# A minibinder against the helical face of a DUF403 protein

The surface covered by the binder was built from several helices and two short loops of a DUF403 domain-containing protein from Pseudomonadota. Leucine, isoleucine and aromatic side chains lined its middle, with charged residues around the edges. The 88-residue binder lay against it mainly through its second and third helices.

Target sequence: MNLRPIIAERVEHLCAAMGTALYQVQGVEEILAKYHSIAFKLSDSPTLQEINNEFDRNFSHTAGMLVGLLRNERGADDQIAKRLSEFVDERAWLVHKLRRTDYLSLRDESGFQAVMRRVAQLENECEQLIELFHSLLVEYFISLGTPREHIEKEHEKALREIYGE

Starting binder sequence: MSDDDKDQLNRLFEELIEALSQSTNPEDRKEVKSLLKLVVALMIFFLDDGRTDSALFKAFLDSVKDQVRAIKAKVRRDREAERRRRRR

Predicted complex (target, then binder):
């Protein structure tokens, strides 16, 4: 049996899935960098220079830093820190390990589907982490002085103005 | 975020810096600094993200405008009250 065309097709589908997952990984890294800057780095007397410095900063290690910061602030068993630690591991698998450790799985339908599911699970976790940290930032803004009910009311009003309702 | 939105946030930032310079009451200064932090956090969160939810941004911007108006008025009242105490 010639498996070469089948494996080539599986590689094509896998690469498409990996590209989509990597795009979402970058989305997580962006929101984590914003969360770190806003929740942990921002001083009580901010200046325009501090704002410029934060925008120019390299955020390549932000997820690992946040795991430590969240455990220190919230406890060693913090569930958000646990999810970020798992994200770091799955990102490393996608970027650095998948090809060399799972290539032979592409010769088998069951193995191929298992790799595809793991990539899809990472993409889904990225979407959930983006939503989670978006919500954490909204809660942080509310904690700085804006009542939740006020934000919810103004948000609904703004949606009506944008969409004509 | 639009250029008009950037201008509004910059104006609010400048108004808060002026209010801080005019405040003499430690509690007023603390409140002004908290609002400065909020304005800068909104700048960081919304300024360079093409996926910004503009309805949510407008809700926060409108809330911050109201809070800046209120603290500016409070700073003026507290300065006037302190001035009256000095004069009897």
């Amino acid at each position: 049996m010639n498996l070469r065309p089948i494996i080539a097709e599986r590689v094509e589908h896998l690469c498409a899935a990996m590209g989509t997952a990597l795009y979402q990984v970058q989305g997580v890294e962006e929101i984590l960098a914003k969360y770190h800057s806003i929740a942990f780095k921002l001083s009580d007397s901010p200046t325009l220079q501090e704002i410029n410095n934060e925008f120019d900063r390299n955020f390549s290690h932000t997820a690992g830093m946040l795991v430590g910061l969240l455990r220190n602030e919230r406890g060693a068993d913090d569930q958000i820190a646990k999810r970020l630690s798992e994200f770091v591991d799955e990102r490393a698998w996608l970027v650095h390990k998948l090809r060399r450790t799972d290539y032979l799985s592409l010769r088998d339908e069951s193995g191929f589907q298992a790799v595809m599911r793991r990539v899809a699970q990472l993409e889904n976790e990225c979407e959930q982490l983006i939503e989670l940290f978006h919500s954490l930032l909204v809660e942080y803004f509310i904690s700085l002085g804006t009542p939740r009910e006020h934000i919810e009311k103004e948000h609904e009003k703004a949606l009506r103005e944008i969409y004509g309702e | 975020m639009s250029d008009d939105d950037k201008d509004q946030l910059n104006r609010l930032f400048e108004e808060l810096i002026e209010a801080l310079s005019q405040s003499t009451n430690p509690e007023d200064r603390k409140e002004v600094k908290s609002l400065l932090k909020l304005v800068v956090a909104l700048m960081i969160f919304f300024l360079d993200d093409g996926r910004t939810d503009s309805a949510l941004f407008k809700a926060f911007l409108d809330s911050v405008k109201d809070q800046v108006r209120a603290i500016k008025a409070k700073v003026r009242r507290d300065r006037e009250a302190e001035r009256r105490r000095r004069r009897r």

All structures and binding outcomes here came from a structure prediction model, and none was measured. Each design was made from, and compared with, the best one so far, called the parent sequence.

## Helix 2 and the target's loops

Following Lys37→His in binder helix 2, the complex showed impaired predicted binding. The lysine had lain against target Leu42 and Leu144 and formed a salt bridge with Asp44, whereas the variant could not be placed with confidence. Histidine is shorter and mostly uncharged, so it probably did neither job well.

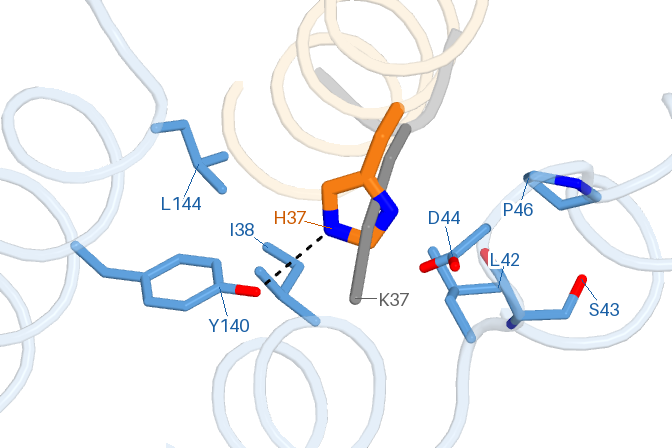
Lys37→His near target Leu42, Asp44 and Leu144, with the old side chain gray, the new one orange and target residues blue. These views use one predicted model apiece and draw its polar contacts as dashes; the text goes by what most predictions agree on, which may be fewer bonds.

Of the parent sequence and the Lys37→Tyr variant, the better predicted binder was the parent, by a wide margin. Again no reliable binding mode emerged. Tyrosine offers plenty of nonpolar surface but no positive charge for target Asp44, and its rigid ring may have fitted poorly where a flexible chain had run.

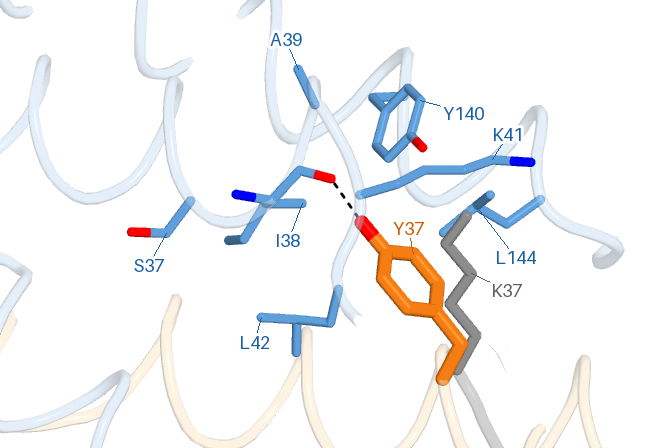
Lys37→Tyr among target Ile38, Lys41, Leu42, Tyr140 and Leu144.

Per the model, Ser34→His + Leu56→Gln probably impaired recognition of the target. Ser34, in helix 2, had hydrogen-bonded to the backbone of target Leu144, while Leu56, in helix 3, had rested on His155. The variant's placement was uncertain, and either a bulky ring at the first site or added polarity at the second could have been responsible.

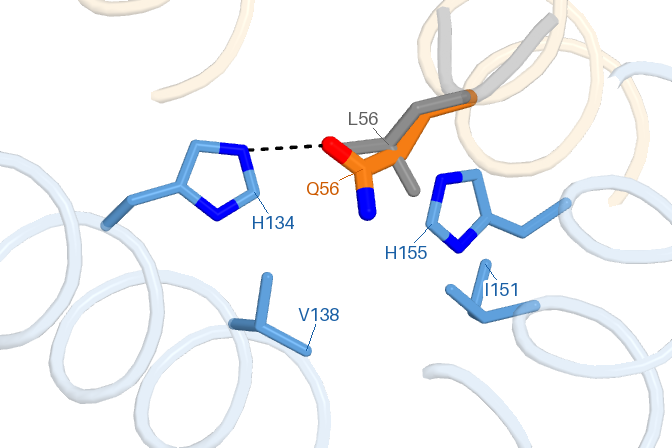
Leu56→Gln beside target His134, Val138, Ile151 and His155.

## Helix 3 and the hydrophobic center

The binder with Asp62→Arg was a stronger predicted hit than the parent sequence. On helix 3, the aspartate had sat close to the like charge of target Glu154. Arginine lay along that glutamate and formed salt bridges with it and Glu161, while binder Ile44 gained contact with target Ile51. Turning repulsion into attraction apparently outweighed the nearby positive charge of target Lys157. The edit was carried forward.

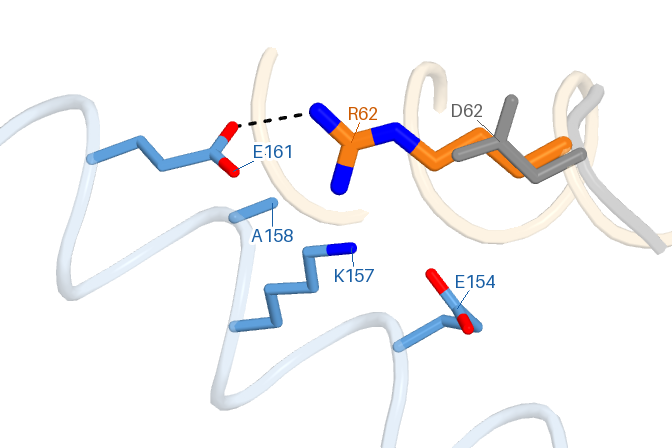
Asp62→Arg facing target Glu154, Lys157, Ala158 and Glu161.

Leu38→Ala + Phe45→Leu, both in helix 2, was likely detrimental to binding relative to the parent sequence. Leu38 had covered target Phe141 and Leu144, which alanine hardly reached. Leucine at 45 kept the backbone hydrogen bond to target Lys34 and the packing against Leu137 and Phe141, but lost His134. Both edits removed nonpolar bulk, probably loosening the center of the interface.

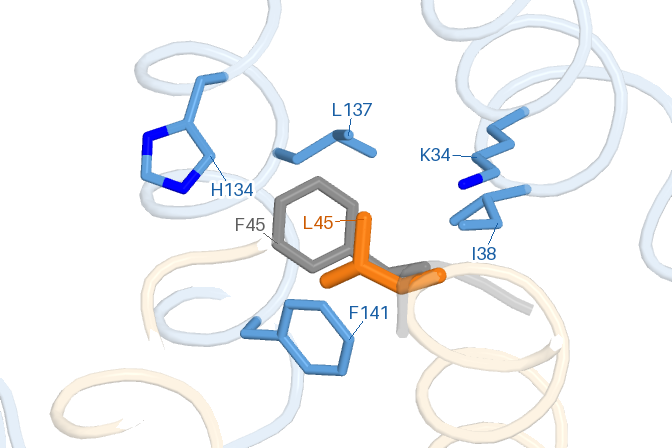
Phe45→Leu near target Lys34, Ile38, His134, Leu137 and Phe141.

Following Ser34→Asn + Phe60→Leu, the complex showed improved predicted binding. Asn34 leaned against target Leu144 in place of serine's hydrogen bond. In helix 3, Leu60 retained target Phe141 and Ile151 and exchanged Thr146 for Leu137. Helix 2 also resettled: binder Leu38 and Ala41 reached target Tyr140, and Phe45 reached Ile31, while Ala41 and Phe45 left Phe141. The benefit may have come from this repacking, though neither edit was tested alone. Both were kept.

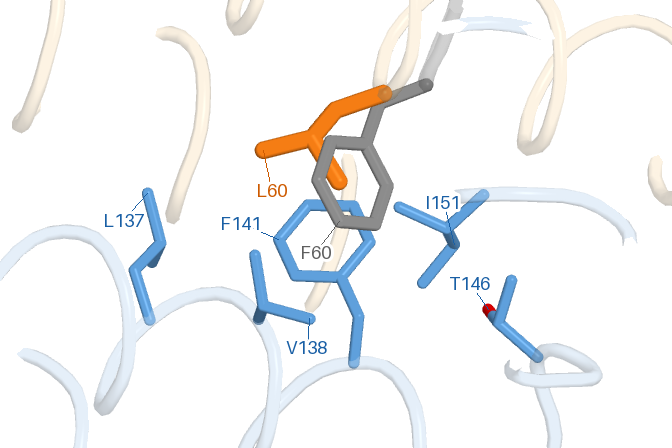
Phe60→Leu among target Leu137, Val138, Phe141, Thr146 and Ile151.

Between the parent sequence and the Lys37→Phe + Leu60→Lys variant, the prediction favored the parent by far. The variant had no dependable position on the target. Phenylalanine could not form the salt bridge to target Asp44, and Lys60 brought a charge to a site bordered by Leu137, Phe141 and Ile151. Either was a plausible cause, and the earlier ring substitutions at 37 had already fared badly alone.

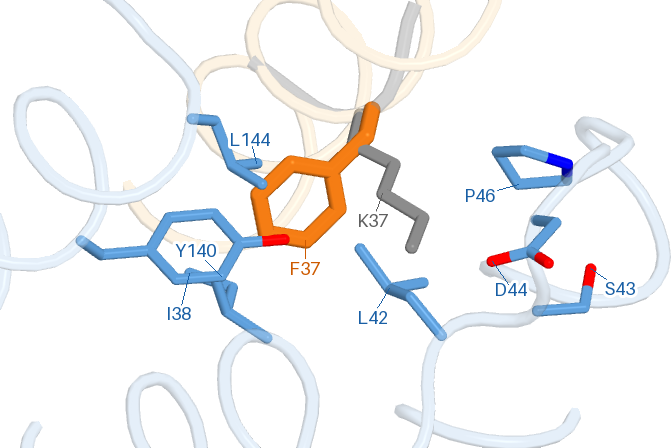
Lys37→Phe, laid onto the parent sequence's pose, near target Leu42, Asp44, Pro46 and Leu144.

According to the model, Leu38→Ala + Ala59→Lys probably impaired recognition severely. Leu38 had been touching target Tyr140, Phe141 and Leu144, and Ala59, in helix 3, had fitted against Glu154 and His155. The variant's contacts could not be read with confidence. Alanine at 38 may have left a gap, and lysine may have been too long for position 59 despite the neighboring glutamate.

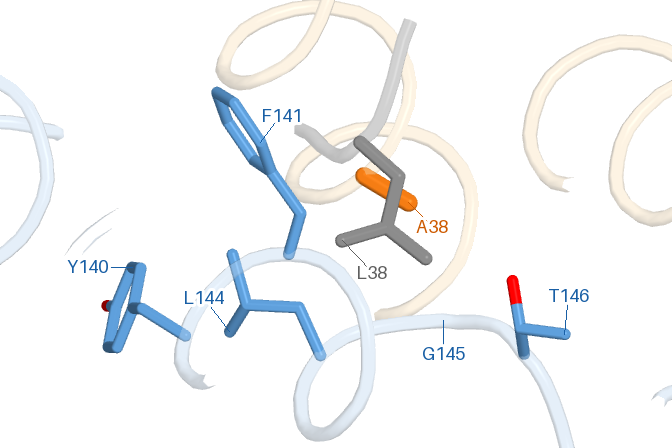
Leu38→Ala beside target Tyr140, Phe141, Leu144 and Thr146.

## The Pro46 patch and the binder's connecting loop

The binder carrying Val40→Ser + Asp48→Gln + Lys58→Glu was a much weaker predicted hit than the parent sequence. Ser40, in helix 2, still touched target Leu42, Pro46 and Ile51, but presented a hydroxyl to that nonpolar patch. In the loop, Gln48 lay against target Phe55 and lacked aspartate's salt bridge to Lys34. In helix 3, Lys58 had covered target Ala158 and Ile162, whereas glutamate only grazed Ala158. Contacts with target Tyr140 also disappeared, and no single edit could be blamed.

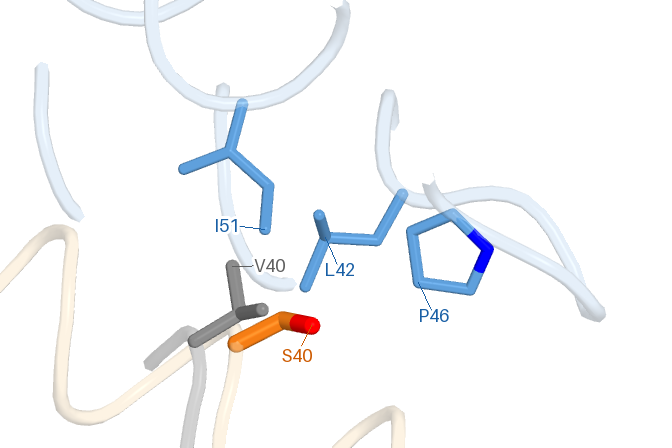
Val40→Ser against target Leu42, Pro46 and Ile51.

Lys33→Met + Asp48→Ile + Ala55→Val was likely highly detrimental to binding compared with the parent sequence. Lys33, in helix 2, had only brushed target Asp44 and Ser45, Asp48 had paired with Lys34, and Ala55, in helix 3, had nestled against Ala158 and Leu159. The model found no convincing arrangement for the variant. Losing the ion pair or crowding the alanine site with a branched side chain might explain it.

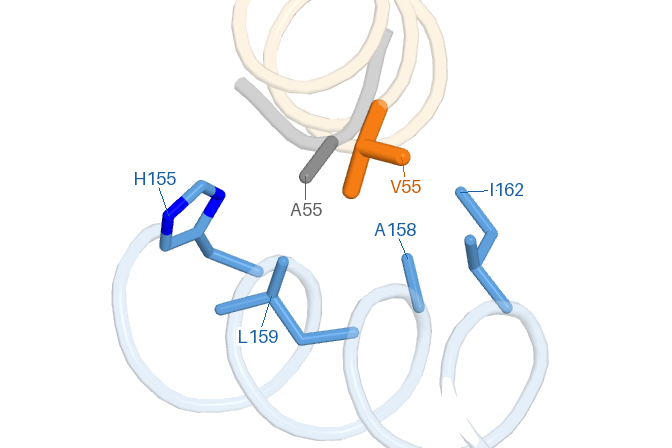
Ala55→Val near target His155, Ala158, Leu159 and Ile162.

After Leu36→Met + Leu38→Met + Val40→Ala, all in helix 2, the complex showed improved predicted binding. Leu36 had made no consistent contact in the parent sequence, but methionine reached target Ser45 and Pro46. Met38 held Phe141 and Leu144 while giving up Tyr140, and Ala40 kept Pro46 and Ile51. Binder Asn34 also gained a hydrogen bond to the backbone of target Leu144. Flexible methionines and a small nonpolar residue perhaps let the helix seat better together, and all three edits were carried forward.

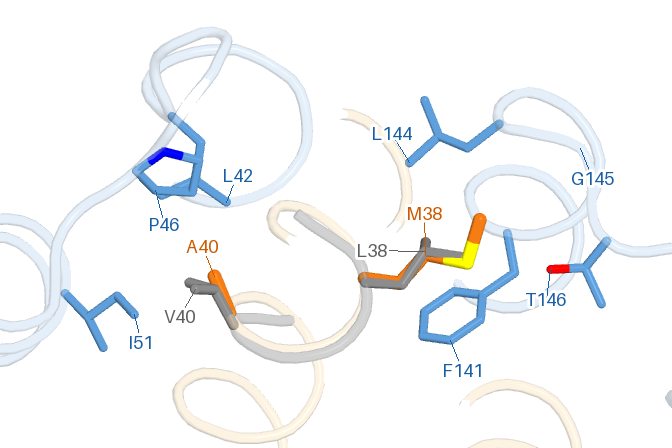
Leu38→Met + Val40→Ala with target Leu42, Pro46, Ile51, Phe141 and Leu144.

## The rim around target Leu48 and Asn52

Of the parent sequence and the Phe13→Leu + Leu47→Arg variant, the better predicted binder was the variant. In helix 1, Phe13 had spanned target Pro46, Thr47, Leu48 and Ile51, while leucine touched only Leu48. In the loop, Arg47 preserved leucine's contact with target Phe55 and added a hydrogen bond to Asn52 and a backbone hydrogen bond to Lys34. Those bonds may have helped, although the edits were not separated. The variant became the parent sequence.

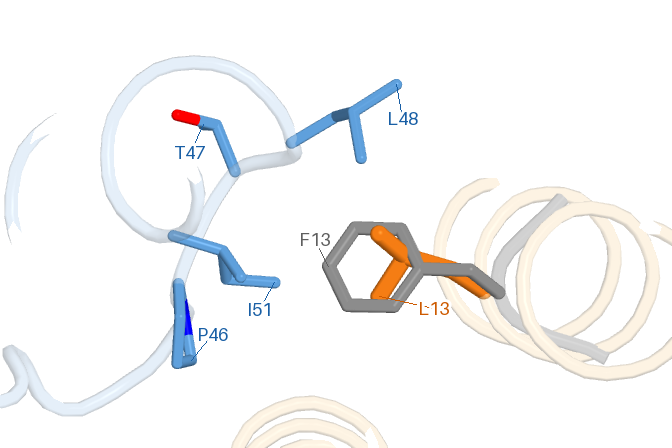
Phe13→Leu beside target Pro46, Thr47, Leu48 and Ile51.

In the model, Arg47→Gln + Val64→Ile probably left recognition of the target intact. Gln47 kept the backbone bond to target Lys34 and the contact with Phe55 but lost Asn52. In helix 3, Ile64 lay on target Phe141 as valine had. Unless the edits offset each other, the bond to Asn52 seemed dispensable. The parent sequence was retained.

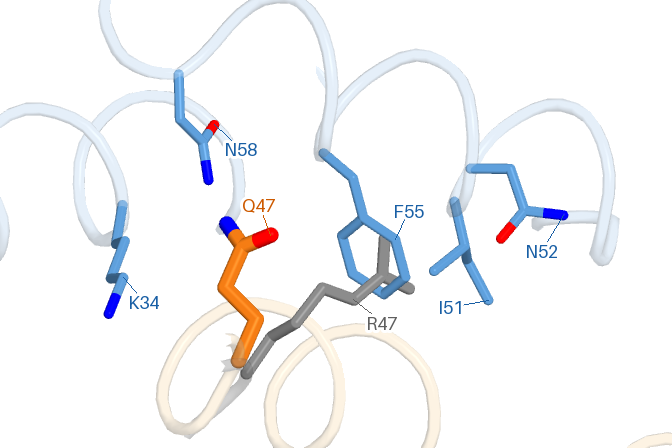
Arg47→Gln near target Lys34, Asn52 and Phe55.

With Leu13→Lys, the binder was a weaker predicted hit than the parent sequence. Leucine had rested on target Leu48, whereas lysine only skimmed Pro46, Thr47 and Leu48. Binder Met43 also lost its hold on target Leu48 and Ile51. Since phenylalanine and leucine had both been accommodated, this site probably needed a nonpolar side chain.

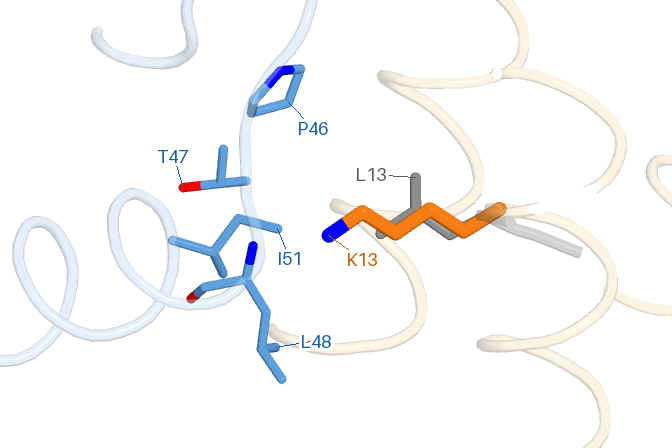
Leu13→Lys beside target Pro46, Thr47, Leu48 and Ile51.

Met43→Ser + Asp53→Tyr was likely neutral for binding relative to the parent sequence. In helix 2, Ser43 kept methionine's contact with target Leu48, lost Ile51 and hydrogen-bonded to Asn52, possibly an even trade. Loop position 53 hardly met target Ile162 as either aspartate or tyrosine. Neither edit was kept.

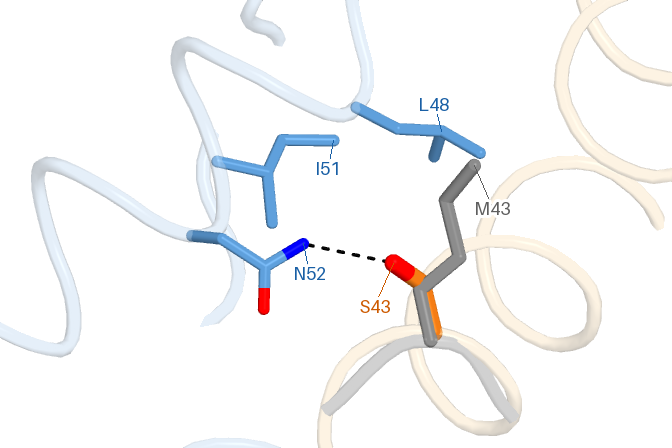
Met43→Ser near target Leu48, Ile51 and Asn52.

## What the target's surface favored

The best design overall carried Phe13→Leu + Ser34→Asn + Leu36→Met + Leu38→Met + Val40→Ala + Leu47→Arg + Phe60→Leu + Asp62→Arg. Its interface was confidently modelled, and its predicted binding was far better than that of the starting binder.

Final binder sequence: MSDDDKDQLNRLLEELIEALSQSTNPEDRKEVKNLMKMVAALMIFFRDDGRTDSALFKALLRSVKDQVRAIKAKVRRDREAERRRRRR

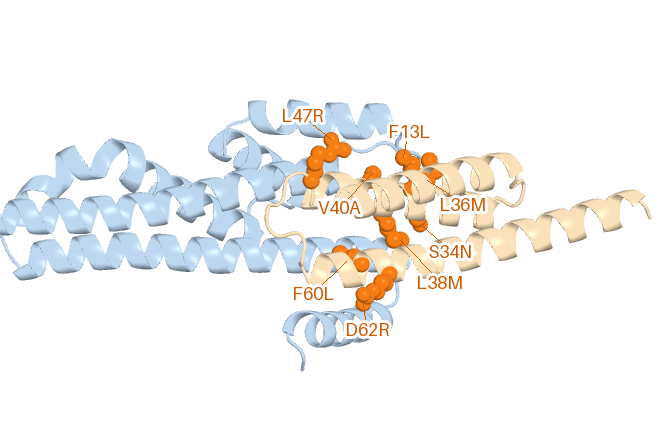
The whole final complex, with the target pale blue, the binder pale orange and side chains that differ from the start as orange spheres.

The predictions favored a nonpolar center, with binder Met38, Phe45 and Leu60 covering the target surface around Leu137, Phe141 and Leu144, and Ile44 against Ile38 and Ile51. Toward target Pro46 and Leu48, the best design used methionine at 36, alanine at 40 and leucine at 13. Alanines at 55 and 59 lay against the target's last helix. Apart from the tests at 13, the evidence for these sites came from combined edits or from contacts alone.

The clearest predicted preferences were for long, positive side chains facing the target's acids: binder Lys37 at Asp44, and Arg62 at Glu154 and Glu161. The rim appeared more tolerant, accepting arginine or glutamine at 47 and methionine or serine at 43.

The predictions argued against rings at binder position 37, aspartate at 62 and lysine at 13. More tentatively, they disfavored shrinking 38 or 45, placing polar groups at 40, 56 or 60, enlarging 55 or 59, and giving up the aspartate at 48.